User: The target is the Holliday junction branch migration complex subunit RuvA, from the Patescibacteria group.

Target sequence: MIAKLEGIVWDANPKFLTVGVGGVGFKVYATNETKSVAQKGANISLFTHLAVREDALDLYGFLSEEELDLFELLIGVSGIGPKTALGVLSASSPVAIRTAVASGETAHLTKVSGIGKKIADKIVLELKDKIGASGSGEALSGDIDAIEALQSLGYSHADARDALKKISKEIAKTGDRVKAALKILGK

Starting minibinder sequence: GPEEDAEDEELLFREFRHGYRVAERRFVGMDPSVRMRRFLERFLTFARVIARSGDADREIRRMKRAQRRLYRELGLPVDESALALLDRAR

Computed backbone of the complex, before any changes:
């Protein structure tokens, strides 16, 4: 229904943002990182998910399409609602989530408040095929930090992954792997 | 050597500029000084990876020099309190 929202931040509080669009103030639930960068009076552009309930319409907003895609996959898992999915995305990077699902390692997921072993196992089981098809199935768990570093500079997950595949296996230190990948990406 | 230091600093400057240009597109209309500080906070992920994989003090000094250069290229007063965030990369 509502796919994107572009407007002015009217207010930000610990639970949600109010985004003004054409005189209408939309209440938008967001990750902690998104709320921390949303200053009153600033423009913001969000990818959105409208959660329709019997007695509520709740709007969830993300700075990137990758975050929205993962949010929608997570809420499709039995036992995971929108607020829990926001908690996962507030505590873990998208690459860490994809790697945990692809590798079957749940340790990163269980660090999230409200995610125990049982729920973490469900995430892995139900999302493994869906996330693997999106190109994260070949991601190396040892490169999580390198991918996160490259993404912090604004490179996409796919570009970061592809650059890291091209560097020599003899480069072992994460920082050296990032520097080598940047030389590929900077062309 | 001095030439290798210059090459490493130039790489960092280019990557800081790239990351800042991505932030510009994401946060249209934000005050440039505030945008730069927000970028530096996100940049700490990269900074920690670089600093912890080598000589942390040298890498932090290099990153600070590259970031000061970016402030000047953008015409912004250098925010030393924002640059001090890079010390947290240790």
């Amino acid at each position: 229904m509502i796919a994107k929202l572009e407007g002015i931040v009217w207010d930000a509080n610990p639970k949600f943002l109010t985004v003004g669009v054409g005189g209408v103030g939309f209440k938008v639930y967001a990750t902690n990182e998104t709320k921390s960068v949303a200053q009153k009076g600033a423009n913001i552009s969000l990818f959105t998910h409208l959660a329709v309930r019997e007695d509520a319409l709740d709007l969830y907003g993300f700075l990137s399409e990758e975050e929205l895609d993962l949010f929608e996959l997570l809420i499709g898992v039995s036992g995971i609602g929108p607020k829990t999915a926001l908690g996962v995305l507030s505590a873990s990077s998208p690459v860490a989530i994809r790697t945990a699902v692809a590798s079957g390692e749940t340790a990163h997921l269980t660090k999230v408040s409200g995610i125990g072993k049982k729920i973490a196992d469900k995430i892995v089981l139900e999302l493994k095929d869906k996330i693997g098809a999106s190109g994260s199935g070949e991601a190396l768990s040892g490169d999580i930090d390198a991918i996160e570093a490259l993404q912090s500079l604004g490179y996409s997950h796919a570009d970061a992954r592809d650059a890291l595949k091209k560097i020599s296996k003899e480069i072992a230190k994460t920082g050296d792997r990032v520097k080598a990948a940047l030389k590929i990406l900077g062309k | 050597g001095p030439e290798e230091d210059a090459e490493d600093e130039e790489l960092l400057f280019r990557e800081f500029r790239h990351g800042y240009r991505v932030a510009e597109r994401r946060f249209v209309g934000m005050d440039p000084s505030v945008r730069m500080r927000r970028f530096l906070e996100r940049f700490l992920t990269f900074a920690r990876v670089i600093a912890r994989s080598g000589d942390a003090d040298r890498e932090i000094r290099r990153m600070k020099r590259a970031q000061r250069r970016l402030y000047r290229e953008l015409g912004l007063p250098v925010d030393e309190s924002a640059l001090a965030l890079l010390d947290r990369a240790r």

All structures and binding effects discussed here are computed rather than measured.

For the first round, evaluate how the mutations F46K and E59R affect this binder.

Model: The variant probably underperforms the starting sequence by a wide margin. The binder's F46, on helix 2, rests against the target's nonpolar A149, L153, V178 and L182, while E59, on helix 3, forms a salt bridge with target K179. The variant cannot be placed reliably. A charge in the nonpolar patch and repulsion from K179 are both plausible causes, and the starting design remains the parent sequence.

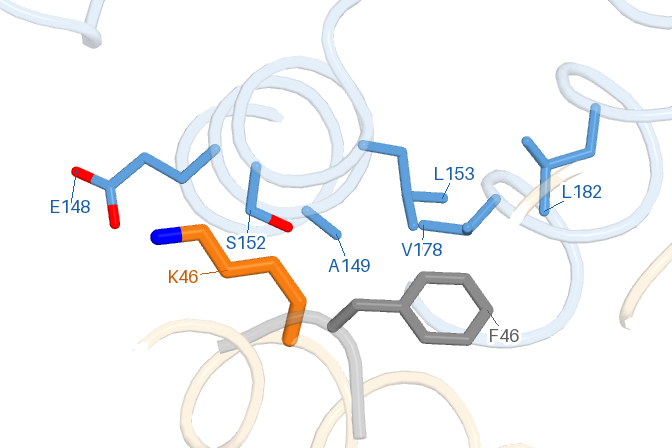
F46K is shown by target A149, L153, V178 and L182, with the old side chain gray, the new one orange and target residues blue. Each close-up shows one of several predicted models, with close polar atoms joined by dashes; the description keeps to bonds found in a majority of the models.

User: Does the R42Y, V49L variant lose affinity for the target?

Model: Yes, it is predicted to lose affinity. On binder helix 2, R42 makes a salt bridge with target E33, and V49 lies against target D145, A149 and T174. Tyrosine lacks the charge for that bridge, and leucine may crowd its neighbors, but the new pose is too uncertain to tell. Neither mutation is kept.

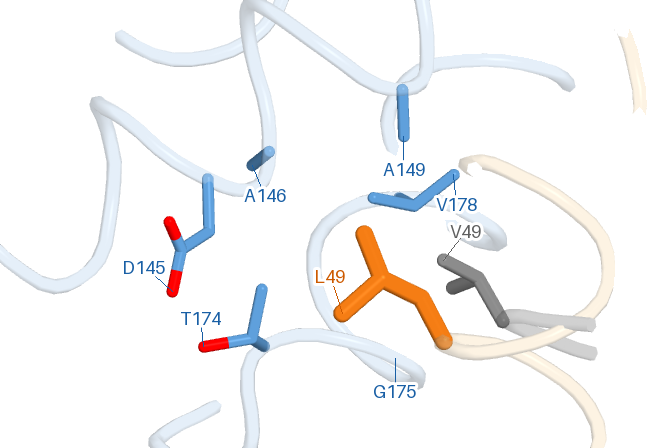
V49L is shown among target D145, A149, T174 and V178.

User: Gain, loss or no change from E15A with V28P?

Model: A large predicted gain, making this the new parent sequence. E15, on binder helix 1, hydrogen-bonds to target Y155 and touches L182; alanine keeps only the L182 contact. In the binder's loop, valine and proline at 28 both just graze target N43. Alanine may spare the cost of burying a charge, and proline may stiffen the loop, but their contributions cannot be separated.

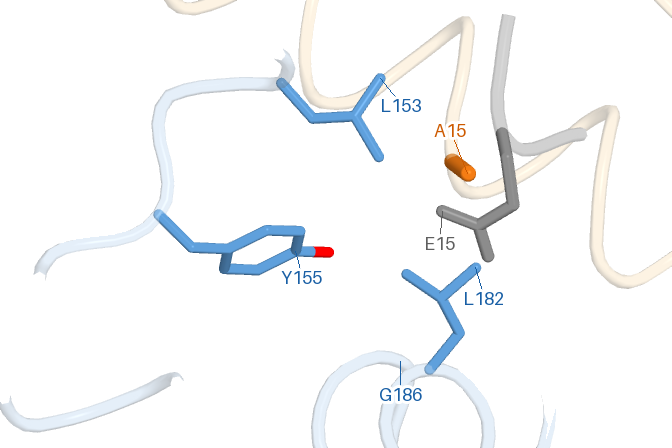
E15A is shown near target L153, Y155 and L182.

User: I'm deciding whether to order the F43A variant. Does it bind better or worse than the parent sequence?

Model: Better; modelled binding improves, and F43A is carried forward. F43, on binder helix 2, leans on target L153, whereas alanine only brushes S152 and L153. The reduced contact does not itself explain the gain, though removing the ring may let the surrounding side chains settle more comfortably.

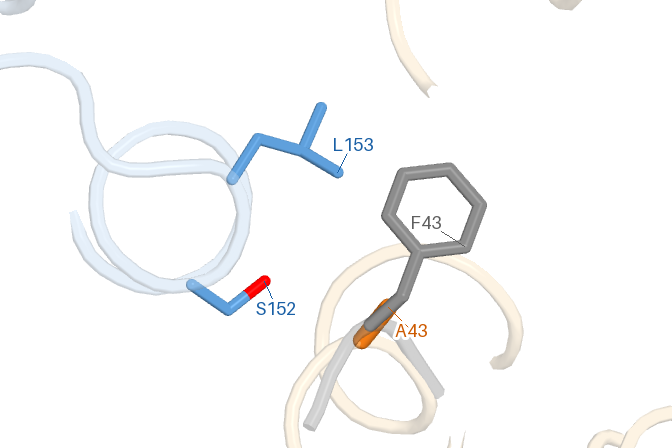
F43A is shown beside target S152 and L153.

User: Does A15F with F27D strengthen or weaken the complex?

Model: It is predicted to weaken it greatly, so the pair is dropped. In the parent sequence, A15 touches target L182, and the loop residue F27 covers target V37, I44 and L63. No dependable pose emerges for the variant. Phenylalanine may be too large for position 15, while aspartate is a poor partner for a nonpolar surface; this round alone cannot apportion the loss.

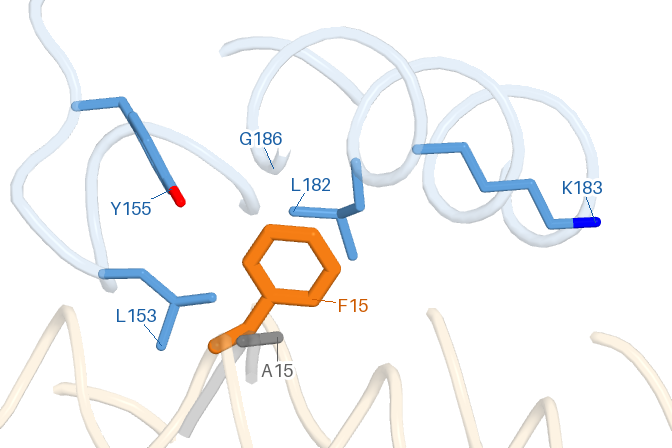
A15F is shown near target Y155, L182 and K183.

User: Evaluate how F27E with V34T affects the binder compared with the parent sequence.

Model: It probably matches the parent sequence, which stays in place. The binder's F27 gives up its contacts with target V37, I44 and L63, and V34, on helix 2, gives up target Q39. Neither replacement finds a lasting partner, suggesting that these contacts add little net stability.

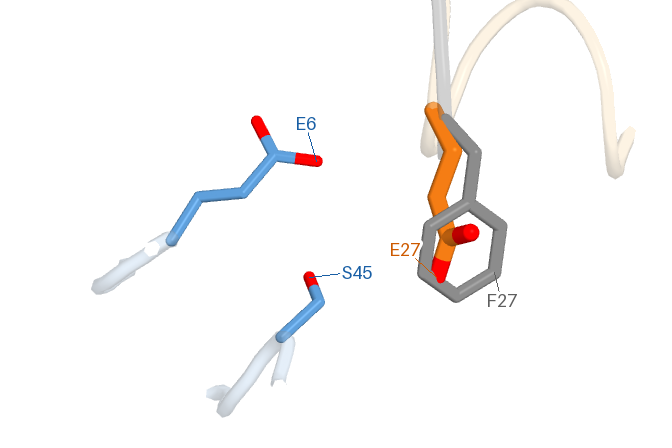
F27E is shown with target E6 and S45, the old binder overlaid on the new pose.

User: Does the A15L variant lose affinity for the target?

Model: Yes, predicted affinity falls sharply, so A15 stays. Leucine reaches target Y155 as well as L182, but contacts change elsewhere. Binder D8 and L11 lose target K179, and binder T45 loses target S152, while binder F16, V49 and S53 pick up target L153, V178 and K179, respectively. The extra bulk seems to disturb the overall fit, consistent with the alanine design also outperforming those with glutamate or phenylalanine here.

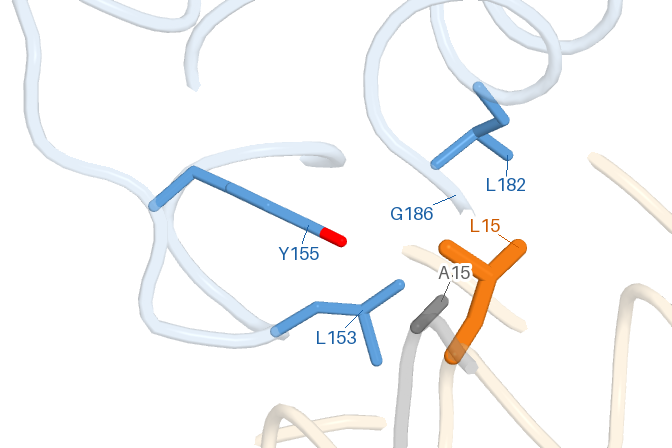
A15L is shown near target L153, Y155 and L182.

User: Gain, loss or no change from D8S?

Model: Essentially no change is predicted, and the mutation is not adopted. D8, on binder helix 1, forms a salt bridge with target K179, while serine makes no persistent contact. The bridge may be dispensable because water competes for such charges, or because the binder's E59 also pairs with that lysine.

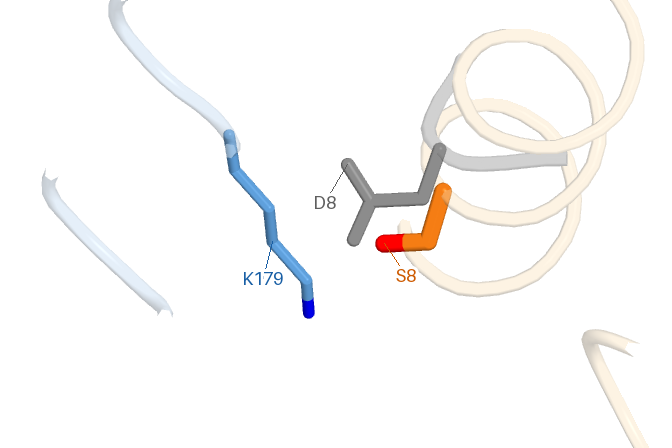
D8S is shown with target K179.

User: I'm considering ordering V49A. Does it bind better or worse than the parent sequence?

Model: Neither; computed binding is about the same, and V49 stays. Valine touches target A149 and T174, whereas the alanine variant instead makes a hydrogen bond between its backbone and that of target G175. A closer backbone approach may offset the lost side-chain contact.

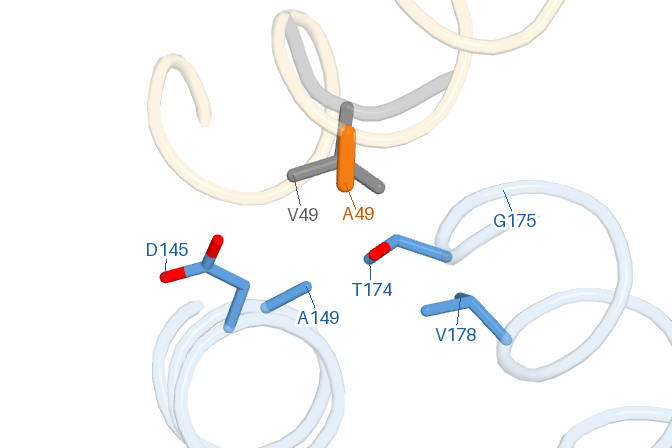
V49A is shown among target A149, T174 and G175.

User: Does V49F strengthen or weaken the complex?

Model: It weakens the modelled complex severely and is discarded. Phenylalanine keeps target A149 and T174 and adds D145. However, the binder's I50 loses target G175 and V178, and its S53 loses a hydrogen bond to the G175 backbone. The ring appears to prop this end of helix 2 away from the target, gaining contact at its neighbors' expense.

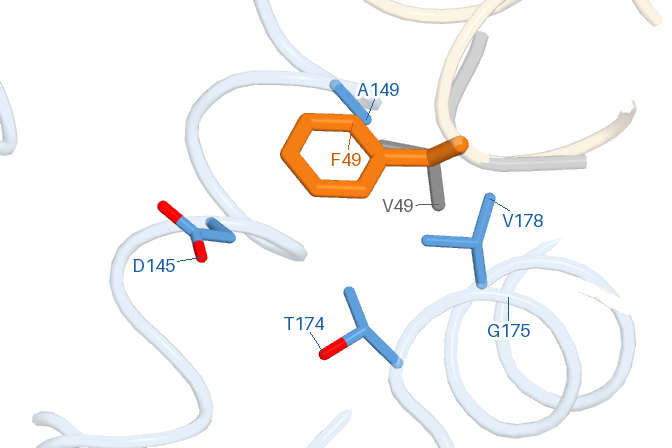
V49F is shown among target D145, A149, T174, G175 and V178.

User: Evaluate how F27Y with F46Y affects the binder compared with the parent sequence.

Model: It probably underperforms the parent sequence, so neither is kept. Binder Y27 retains target V37 and L63 but loses I44. Binder Y46 preserves the contacts with target A149, L153, V178 and L182 and the backbone hydrogen bond to S152, and binder F16 gains L153. These contacts do not clearly explain the loss, though putting a hydroxyl in the nonpolar patch around position 46 could be costly.

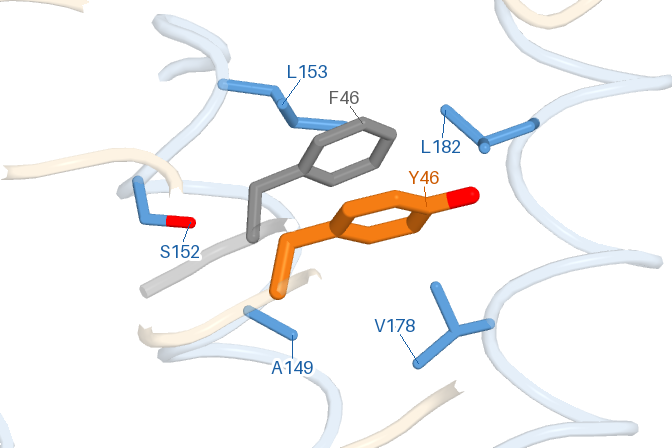
F46Y is shown against target A149, S152, L153, V178 and L182.

User: Does the variant with F27E alone lose affinity?

Model: No, affinity is expected to be roughly preserved, and the parent sequence is unchanged. Glutamate makes no stable contact where phenylalanine meets target V37, I44 and L63. The loop's ring therefore looks dispensable, which points to A15F and F46Y as the likelier causes of the losses when each accompanies a mutation at 27.

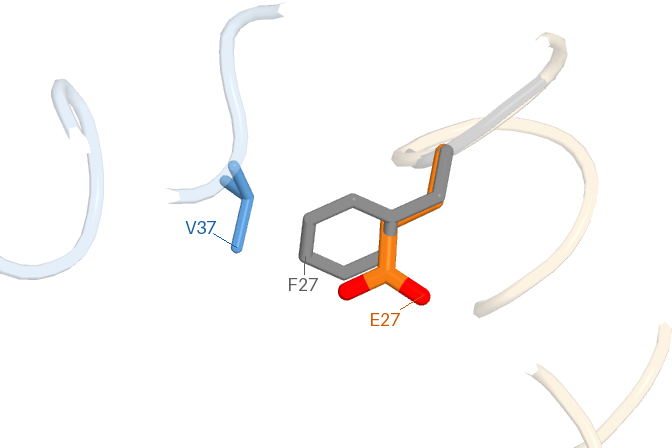
F27E is shown near target V37, the old binder superimposed on the new pose.

User: Gain, loss or no change from R26E?

Model: No real change in predicted binding, so R26 remains. At the end of binder helix 1, its backbone hydrogen-bonds to the backbone of target S45, in a strand. Glutamate only skims target N43. Neither that bond nor the positive charge seems essential.

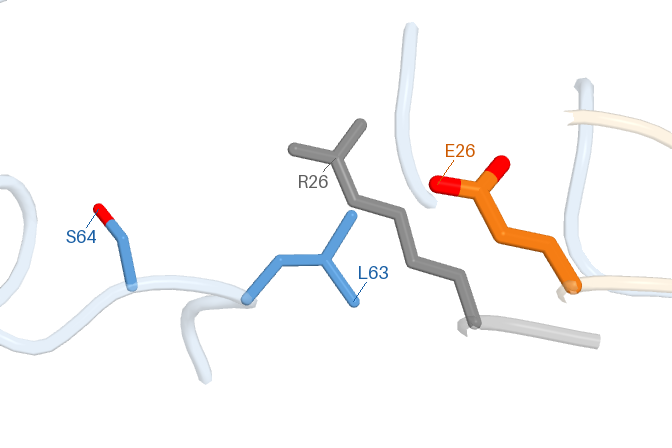
R26E is shown near target L63 and S64.

User: Before I order F46Y with I50V, does it bind better or worse than the parent sequence?

Model: Worse; predicted binding drops, and the pair is set aside. Binder Y46 again keeps the contacts of phenylalanine. Shortening I50, on helix 2, loses target G175 and V178 and leaves only K179. Elsewhere, binder F16 gains target L153 and binder L11 loses target K179. Either the added hydroxyl or the looser fit could be responsible, and neither mutation is tested alone.

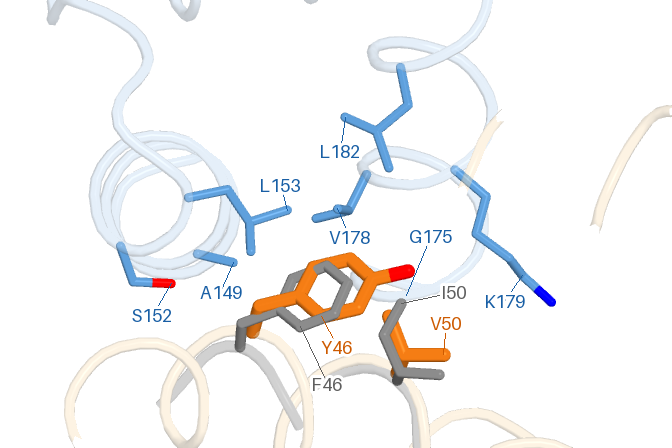
F46Y and I50V are shown with target L153, G175, V178, K179 and L182.

User: Does G19Y with F27I strengthen or weaken the complex?

Model: It weakens it greatly in the prediction, and neither mutation is retained. G19, on binder helix 1, scarcely reaches target L153; tyrosine presses against it, and the binder's F39 loses its own contact with that leucine. Binder I27 keeps only target V37. Since position 27 tolerates glutamate, crowding by Y19 is the more plausible cause.

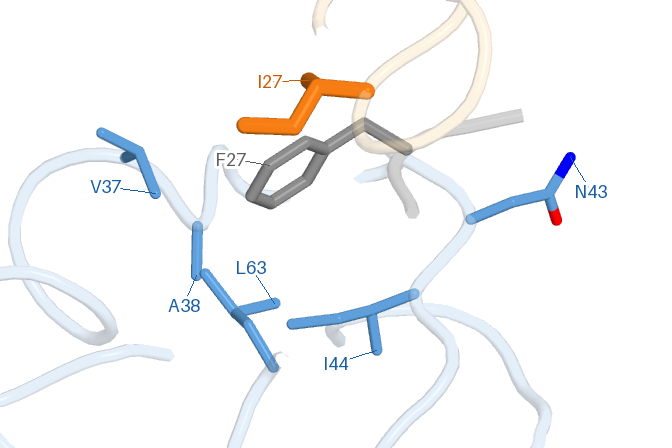
F27I is shown near target V37, I44 and L63.

User: Evaluate how F27E with G29D affects the binder compared with the parent sequence.

Model: It probably matches the parent sequence and is not taken forward. The binder's loop loses the contacts of F27 with target V37, I44 and L63, along with the faint touch of G29 on target N43, and the pose shifts. Tolerance of two acidic residues again suggests that this loop contributes little.

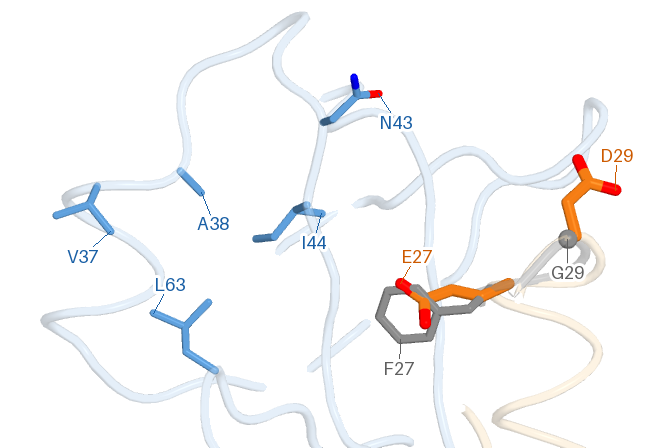
F27E and G29D are shown with target V37, N43, I44 and L63.

User: Does the R26T variant lose affinity for the target?

Model: No, computed affinity is about the same, and the parent sequence stands. The backbone hydrogen bond to target S45 gives way to glancing contacts with target N43, I44, S45 and L63, while binder M30 gains target Q39. With arginine, glutamate and threonine faring alike, position 26 appears permissive.

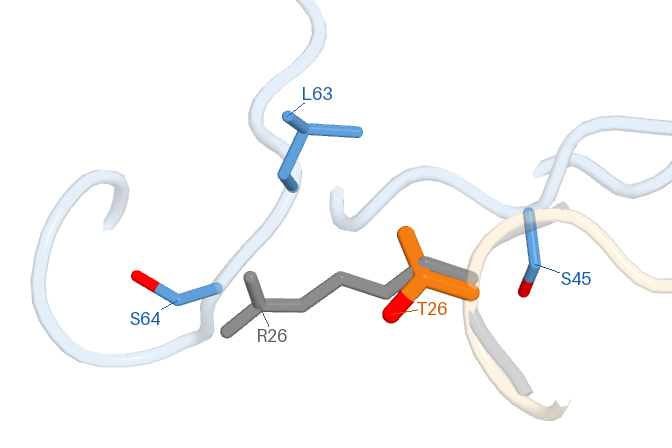
R26T is shown beside target S45, L63 and S64.

User: Gain, loss or no change from F16N with G19I?

Model: A large predicted loss, so both are rejected. On binder helix 1, asparagine gives up the light contact of F16 with target L153, while isoleucine at 19 pushes against target L153 and Y155. As with G19Y, a bulky residue may obstruct a close approach that glycine allows, although losing F16 could also matter.

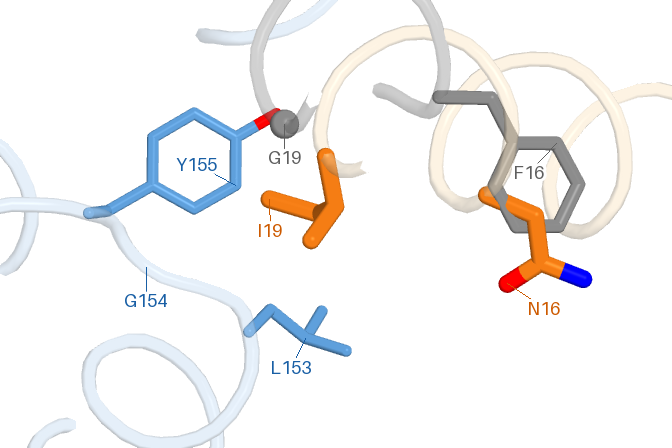
G19I and F16N are shown near target L153, G154 and Y155.

User: Which design comes out best overall?

Model: The one carrying E15A, V28P and F43A. It is predicted to bind far better than the start, with a confidently modelled interface.

Final sequence: GPEEDAEDEELLFRAFRHGYRVAERRFPGMDPSVRMRRFLERALTFARVIARSGDADREIRRMKRAQRRLYRELGLPVDESALALLDRAR

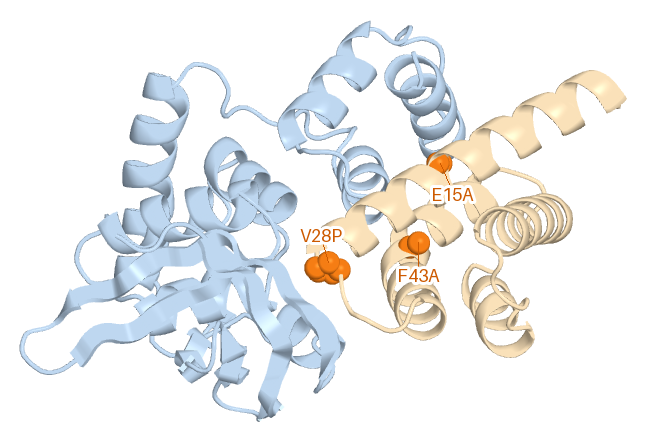
The final complex is shown with the target pale blue, the binder pale orange and the side chains from E15A, V28P and F43A as orange spheres.

User: What does this target want from a binder?

Model: The predictions favor a close, nonpolar fit to the target's helical surface around A149, L153, V178 and L182. Binder F46 and I50 appear to carry that fit, supported by L11 and F39. Variants with lysine or tyrosine at 46, or valine at 50, fare worse, though always alongside another mutation. Around this center, the best design keeps salt bridges from R42 to target E33 and from E59 to target K179, plus the hydrogen bond from S53 to target G175; their individual worth is untested.

The predictions also favor small binder residues nearby: alanine at 15 and 43, valine or alanine at 49, and probably glycine at 19. Positions 8, 26, 27, 29 and 34 accept the polar replacements described as neutral above, despite losing contacts. The main thing to avoid is bulk at 15, 49 and probably 19, where a larger side chain can touch more of the target yet lower predicted affinity, apparently by displacing other contacts.